# Shaping a nanobody against a bacterial DUF4031 protein

The target is a bacterial protein containing a DUF4031 domain, and the sequence here may be only one domain of it.

Target sequence: MKPLNRKPRLTYYCDKNRHLVCTPYSRENLDKMADRLGIGRHWFHKHHYDIPARRIGEIMNKCTIVSSKDIVRIIRNEYE

The binder is a nanobody of 112 residues.

Starting sequence: EVQLVESGGGLVQAGGSLRLSCVASGITIKNLPLAWYRQPPGNERDWVATIVKRYQVYADSVKGRFTVSRDNAKNTLYLQMNSLEPEDTATYYCWDDSNKIWGQGTLVTVSS

Here is the predicted structure of the unmutated complex.
């Protein structure tokens, strides 16, 4: 019997310092986001991924661009 | 054929200003993420600035001095460079990340 639930869609967020996160926020979802975007694990730094400089345009175009304060709120599961 | 052609480079004294242009043909730049890079003599190409949607993102070394913008009617990307320093000497390139196309470059030389 297949699972009936679909995973929530990930929403990607970044700021002007090339910090990349997603909601729902979790390490598992950050890694899924990175896999979907083709970003290697070495770009992970503490609580977020960094966007490689050469791919800023491509990746930020797929993100909702927010403030650095909002990135912190997303990491804390306090963003709405 | 998609082409990006930079212009506006030249020799300028430290503290001066230049505006670079990157004219696109074969594509419409509206809504495209576009970037400026620079290659100092004998060094690798370094990222300078990116414009994506309505947002501009800058390398730390140029924040507050450089401004990236676009004019959709002229299909042109600009880089306004103020308070130029000798360390800004480089060949400047525009980059279209979507089509993976570089321009041919324009040389900026900043003298003390």
């Amino acid at each position: 019997m297949k699972p009936l639930n679909r995973k929530p869609r990930l929403t990607y967020y970044c700021d002007k310092n090339r910090h990349l996160v997603c909601t729902p926020y979790s390490r598992e979802n950050l890694d899924k986001m990175a896999d979907r975007l083709g970003i290697g694990r070495h770009w992970f730094h503490k609580h977020h991924y960094d966007i490689p400089a050469r791919r800023i345009g491509e990746i930020m175009n797929k993100c909702t661009i927010v403030s650095s304060k909002d990135i912190v709120r997303i990491i804390r599961n306090e963003y709405e | 054929e998609v082409q990006l052609v930079e212009s506006g480079g030249g020799l300028v004294q430290a503290g001066g200003s230049l505006r670079l242009s990157c004219v696109a043909s074969g594509i419409t730049i509206k809504n495209l993420p576009l970037a400026w890079y620079r290659q100092p003599p004998g060094n690798e190409r370094d990222w300078v600035a990116t414009i994506v949607k309505r947002y501009q993102v800058y390398a730390d070394s140029v924040k507050g001095r450089f401004t990236v913008s676009r004019d959709n009617a002229k299909n042109t990307l600009y880089l306004q460079m103020n308070s130029l320093e000798p360390e800004d000497t480089a060949t400047y390139y525009c980059w279209d990340d979507s089509n993976k196309i570089w321009g041919q470059g324009t040389l900026v030389t900043v003298s003390s």

The site comprises a target helix containing Ile56, Gly57, Glu58, Met60 and Asn61, the neighboring loop and strand from Ala53 to Ile65, and the stretch from Lys16 to Arg18. Numbering is sequential along each chain, without an antibody scheme.

All structures and outcomes here come from computer prediction, not measurement. Every mutation is in the binder, and each variant is compared with the baseline, the best design up to that point.

## Valine 57 to leucine

Problem: Is mutating valine 57 to leucine, in CDR2, predicted to strengthen or weaken the complex?

Solution: It does neither in the model. Both side chains rest against the target's Lys16 and Met60, so leucine's extra carbon finds no new partner. The baseline keeps valine.

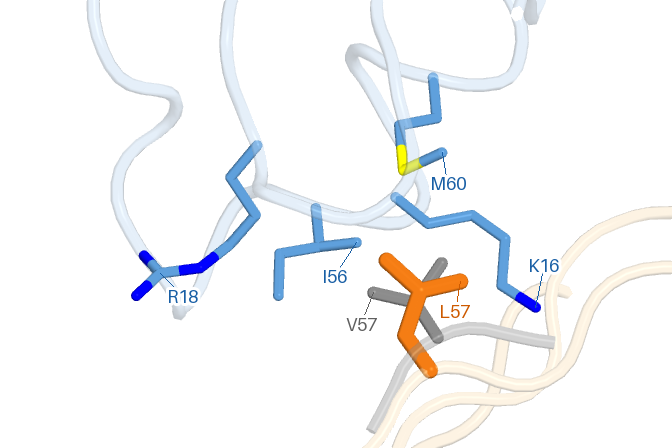
Valine 57 to leucine near target Lys16, Arg18, Ile56 and Met60, with the old side chain gray, the new one orange and target residues blue. Each close-up shows one of several predicted models, with close polar atoms joined by dashes; a bond that most other predictions lack is treated as absent in the text.

## Proline 33 to glutamine

Problem: What is the expected affinity change for the CDR1 variant proline 33 to glutamine?

Solution: A large predicted decrease. Proline sits against target Gly57 and Asn61, whereas the variant has no reliable binding pose. Glycine leaves the helix backbone exposed, and a compact ring may suit that close approach better than a long polar chain.

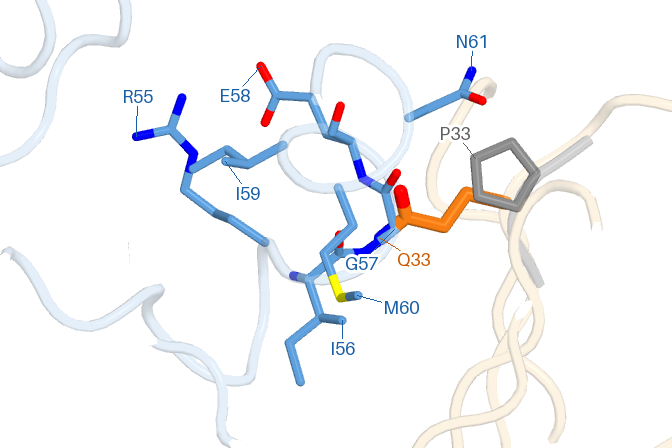
Proline 33 to glutamine, overlaid on the baseline pose, beside target residues Arg55 to Asn61.

## Asparagine 31 to tyrosine

Problem: Can asparagine 31 to tyrosine, in CDR1, be regarded as beneficial for modelled target engagement?

Solution: No, it is predicted to be inconsequential. Neither residue makes lasting contact with the target, so the added ring has nothing to grip. Asparagine stays.

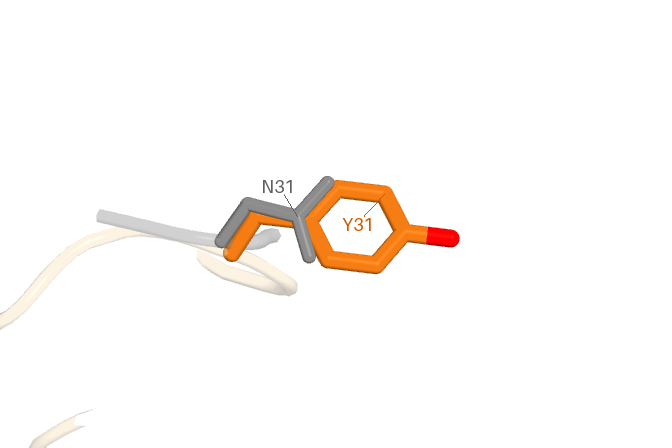
Asparagine 31 to tyrosine, with no target residue close enough to draw.

## Tyrosine 55 to aspartate

Problem: Should tyrosine 55 to aspartate, in CDR2, strengthen or weaken the computed complex?

Solution: It weakens the computed complex. Tyrosine lies against target Ile65, and with aspartate the binder cannot be placed with confidence. A short, charged side chain is probably a poor cover for that nonpolar residue.

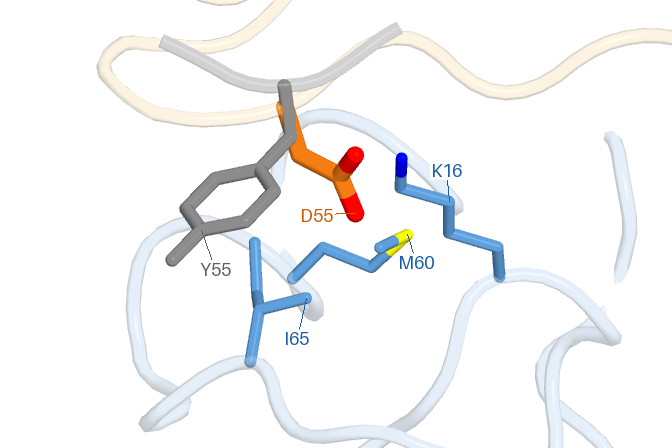
Tyrosine 55 to aspartate, overlaid on the baseline pose, near target Lys16, Met60 and Ile65.

## Lysine 53 to alanine

Problem: What affinity change is expected from lysine 53 to alanine, in CDR2?

Solution: A predicted decrease. Lysine leans on target Asn61 and hydrogen bonds to the backbone of Asn61 and Cys63, where the helix ends. Alanine's methyl group cannot make such bonds, which may explain why its pose is uncertain.

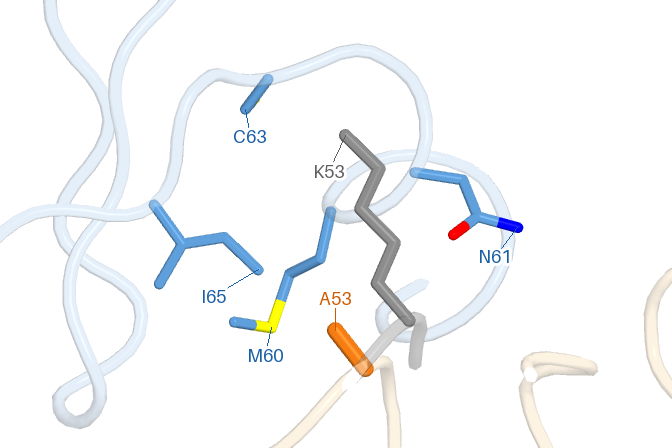
Lysine 53 to alanine near target Met60, Asn61, Cys63 and Ile65.

## Aspartate 97 to tyrosine

Problem: Is aspartate 97 to tyrosine, in CDR3, predicted to benefit engagement of the target?

Solution: Yes, it is beneficial in the model. Aspartate hydrogen bonds to the backbone of target Glu58, but also brings like charges together. Tyrosine lies across target Arg55, Ile56 and Gly57 and bonds to the Gly57 backbone. Less repulsion and broader packing probably both help, and Tyr97 enters the baseline.

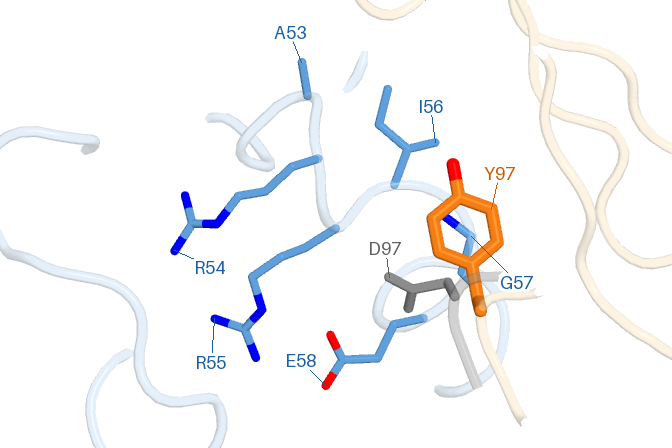
Aspartate 97 to tyrosine beside target residues Ala53 to Glu58.

## Threonine 50 to alanine and tyrosine 97 to phenylalanine

Problem: Are threonine 50 to alanine, in CDR2, and tyrosine 97 to phenylalanine together predicted to strengthen or weaken the complex?

Solution: They weaken it in the model. Threonine presses on target Ile56, which alanine only grazes. Phenylalanine still covers target Ile56 and Gly57 but, lacking the hydroxyl, loses the Gly57 hydrogen bond and the Arg55 contact. Either loss could be responsible.

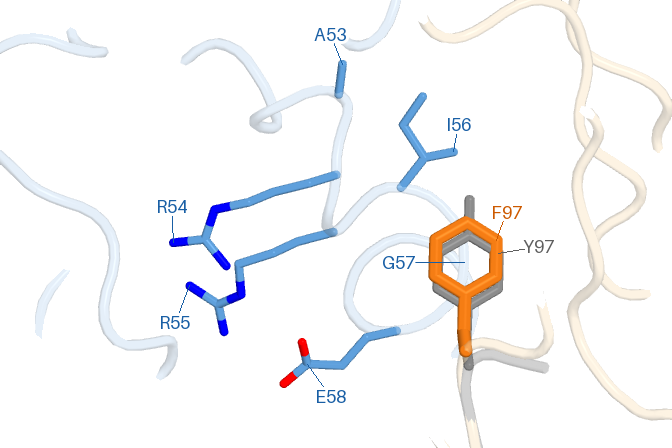
Tyrosine 97 to phenylalanine beside target residues Ala53 to Glu58.

## Proline 33 to tyrosine and tyrosine 97 to tryptophan

Problem: What is the expected affinity change on combining proline 33 to tyrosine with tyrosine 97 to tryptophan?

Solution: A large predicted decrease. Both original residues touch target Gly57, and the variant yields no dependable pose. Larger rings may crowd this part of the helix, though their effects cannot be separated.

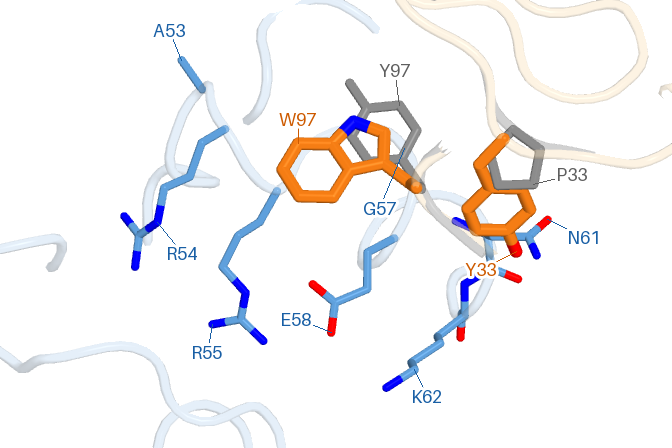
Proline 33 to tyrosine and tyrosine 97 to tryptophan, overlaid on the baseline pose, near target Arg55, Gly57, Glu58 and Asn61.

## Tyrosine 55 to histidine

Problem: Can tyrosine 55 to histidine be regarded as beneficial for modelled engagement?

Solution: No, it is predicted to be strongly detrimental. Tyrosine's packing on target Ile65 gives way to an uncertain pose. The smaller, more polar ring may be insufficient with these neighbors, although the contacts do not explain so large a drop.

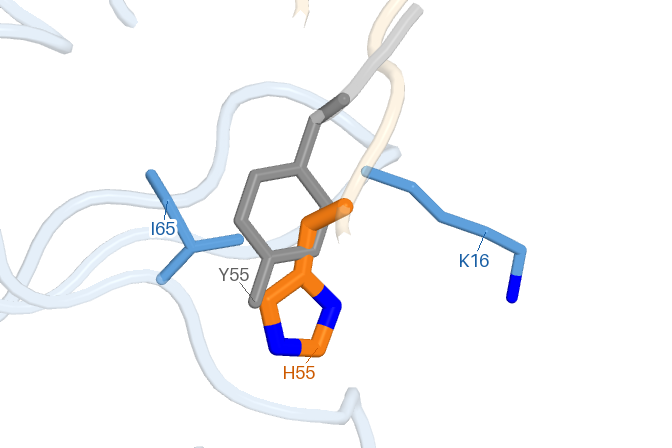
Tyrosine 55 to histidine near target Lys16 and Ile65.

## Proline 33 to aspartate and lysine 53 to serine

Problem: Should proline 33 to aspartate with lysine 53 to serine strengthen or weaken the computed complex?

Solution: The pair greatly weakens the computed complex, leaving no credible pose. It removes the ring against target Gly57 and Asn61, and serine is probably too short to reach lysine's backbone partners, Asn61 and Cys63. Neither mutation can be singled out.

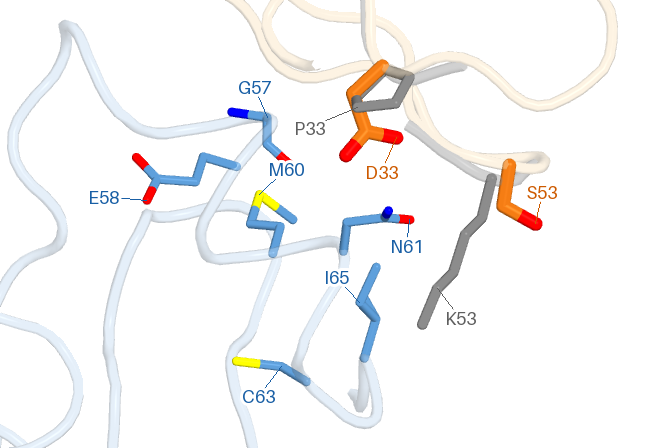
Proline 33 to aspartate and lysine 53 to serine, overlaid on the baseline pose, near target Gly57, Asn61 and Cys63.

## Valine 52 to isoleucine

Problem: What is the expected affinity change for valine 52 to isoleucine, in CDR2?

Solution: A predicted decrease. Valine nestles against target Met60 and Asn61, while isoleucine leaves the docking unresolved. Since the chemistry hardly changes, the likely obstacle is a lack of room.

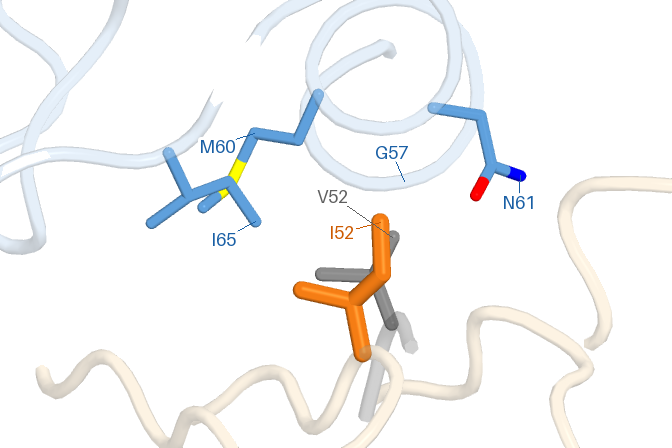
Valine 52 to isoleucine near target Gly57, Met60, Asn61 and Ile65.

## Valine 52 to histidine

Problem: Is valine 52 to histidine predicted to benefit engagement?

Solution: No, it is very detrimental in the model, with no trustworthy pose. Histidine is both bulkier and more polar than valine, so the result fits a snug, nonpolar space against target Met60 and Asn61.

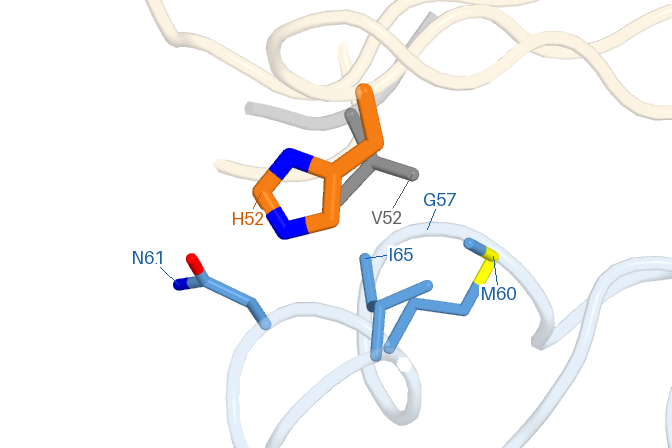
Valine 52 to histidine near target Gly57, Met60, Asn61 and Ile65.

## Glutamine 56 to isoleucine

Problem: Is glutamine 56 to isoleucine, in CDR2, predicted to strengthen or weaken the complex?

Solution: It weakens it sharply in the model, and the pose becomes unreliable. Glutamine only brushes target Lys16, so the contacts offer little explanation. A side chain branching near the backbone might alter the shape of CDR2.

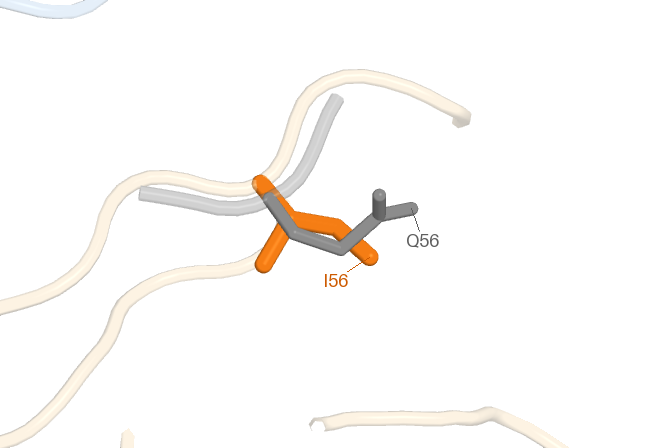
Glutamine 56 to isoleucine, overlaid on the baseline pose, with no target residue close enough to draw.

## Tyrosine 55 to histidine and valine 57 to isoleucine

Problem: What affinity change is expected from tyrosine 55 to histidine together with valine 57 to isoleucine?

Solution: A predicted increase. Histidine keeps tyrosine's contact with target Ile65 and adds Lys16, while isoleucine, like valine, meets target Lys16 and Met60. Histidine alone fares badly, so it evidently depends on isoleucine, perhaps for fuller packing around Lys16. Isoleucine is not tested alone. Both join the baseline.

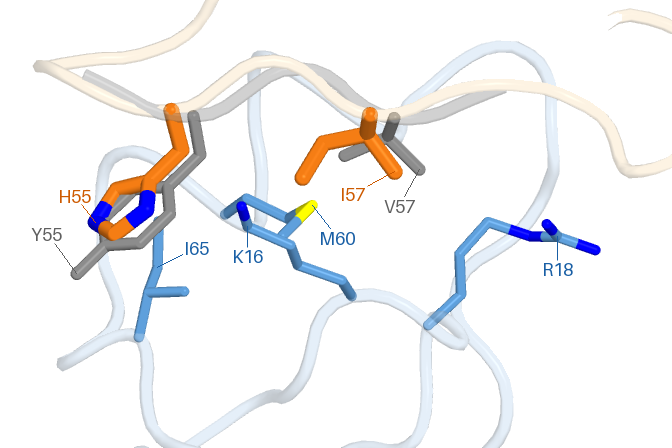
Tyrosine 55 to histidine and valine 57 to isoleucine near target Lys16, Arg18, Met60 and Ile65.

## Lysine 53 to arginine and serine 98 to threonine

Problem: Can lysine 53 to arginine with serine 98 to threonine, in CDR3, be regarded as beneficial for modelled engagement?

Solution: Yes, the pair is predicted to be beneficial. Arginine, with its forked, donor-rich tip, retains lysine's bonds to the backbone of target Asn61 and Cys63 and also bonds to the Asn61 side chain. Neither residue at binder position 98 touches the target consistently. The contacts point toward arginine without isolating it, and both are carried forward.

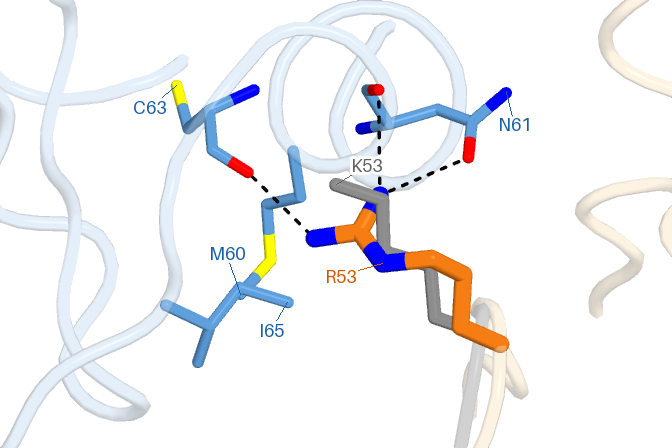
Lysine 53 to arginine near target Met60, Asn61, Cys63 and Ile65.

## Threonine 50 to valine

Problem: Should threonine 50 to valine strengthen or weaken the computed complex?

Solution: It strengthens the computed complex. Both residues contact target Ile56, but valine swaps a hydroxyl for a methyl, probably a better match for that hydrocarbon. The backbone of binder Gln56 also gains a hydrogen bond to target Lys16. The baseline adopts Val50.

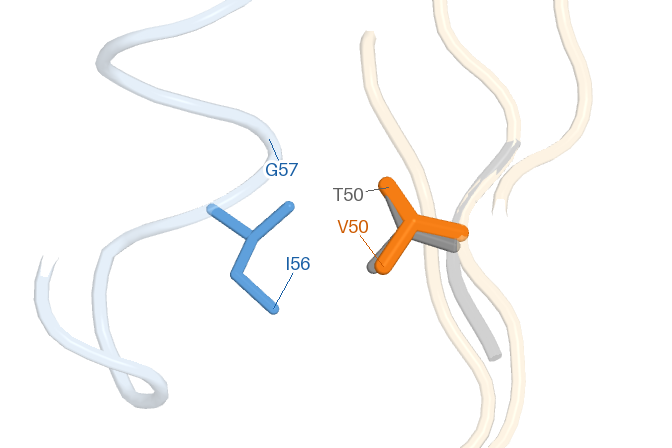
Threonine 50 to valine near target Ile56 and Gly57.

## Proline 33 to isoleucine and tyrosine 97 to arginine

Problem: What is the expected affinity change for proline 33 to isoleucine with tyrosine 97 to arginine?

Solution: A large predicted decrease, with no convincing pose. In the baseline, proline touches target Gly57 and Asn61, and tyrosine now spans target Arg55 to Glu58. Isoleucine may fit poorly, or arginine may be repelled by target Arg55, but the pair cannot show which matters.

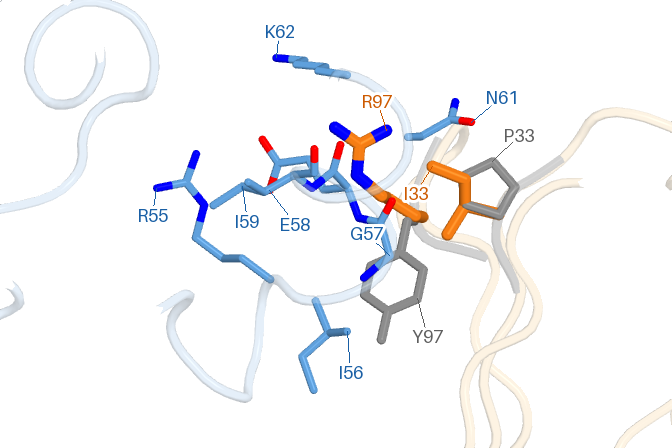
Proline 33 to isoleucine and tyrosine 97 to arginine, overlaid on the baseline pose, near target Arg55, Gly57, Glu58 and Asn61.

## Tyrosine 97 to asparagine

Problem: Is tyrosine 97 to asparagine predicted to benefit engagement?

Solution: No, it is strongly detrimental in the model, and the binder's placement becomes doubtful. Asparagine is neutral and can hydrogen bond, yet is too small to span target Arg55 to Glu58. This suggests that tyrosine contributes through packing, beyond merely avoiding a negative charge.

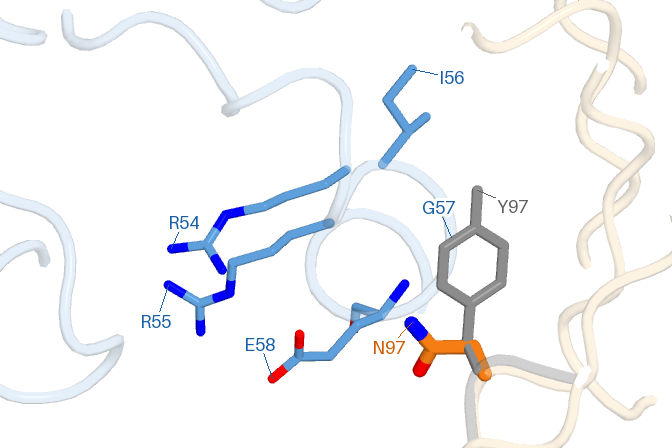
Tyrosine 97 to asparagine, overlaid on the baseline pose, beside target residues Arg54 to Glu58.

## What this target wants

The best design carries Val50, Arg53, His55, Ile57, Tyr97 and Thr98. It is predicted to bind far better than the starting nanobody, with a confidently modelled interface.

Final sequence: EVQLVESGGGLVQAGGSLRLSCVASGITIKNLPLAWYRQPPGNERDWVAVIVRRHQIYADSVKGRFTVSRDNAKNTLYLQMNSLEPEDTATYYCWDYTNKIWGQGTLVTVSS

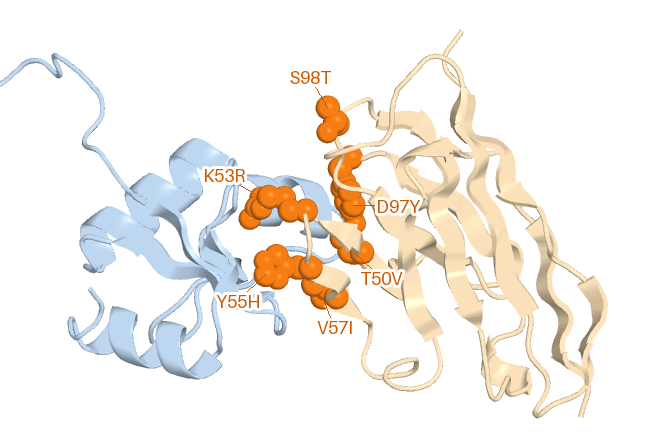
The final complex, with the target pale blue, the binder pale orange and side chains that differ from the start as orange spheres.

The predictions favor compact, nonpolar binder residues along the target helix: Pro33 against Gly57 and Asn61, Val50 against Ile56, and Val52 against Gly57, Met60, Asn61 and Ile65. At the start of the helix they favor the broad ring of binder Tyr97, and at its end a long hydrogen bond donor, Arg53, reaching target Asn61 and Cys63.

Binder His55 and Ile57 are favored as a pair, covering target Lys16, Met60 and Ile65, with Gln56 retained between them. In the framework, which is never varied, Tyr37 bonds to the backbone of target Ala53, and Trp47 lies against target Arg18 and Ile56.

The predictions argue against enlarging binder Val52, shortening position 53, placing a small polar or acidic residue at 97, putting isoleucine at 56, or changing Tyr55 alone to aspartate or histidine. Every variant that replaces Pro33 also fares far worse, although only glutamine is tested there by itself.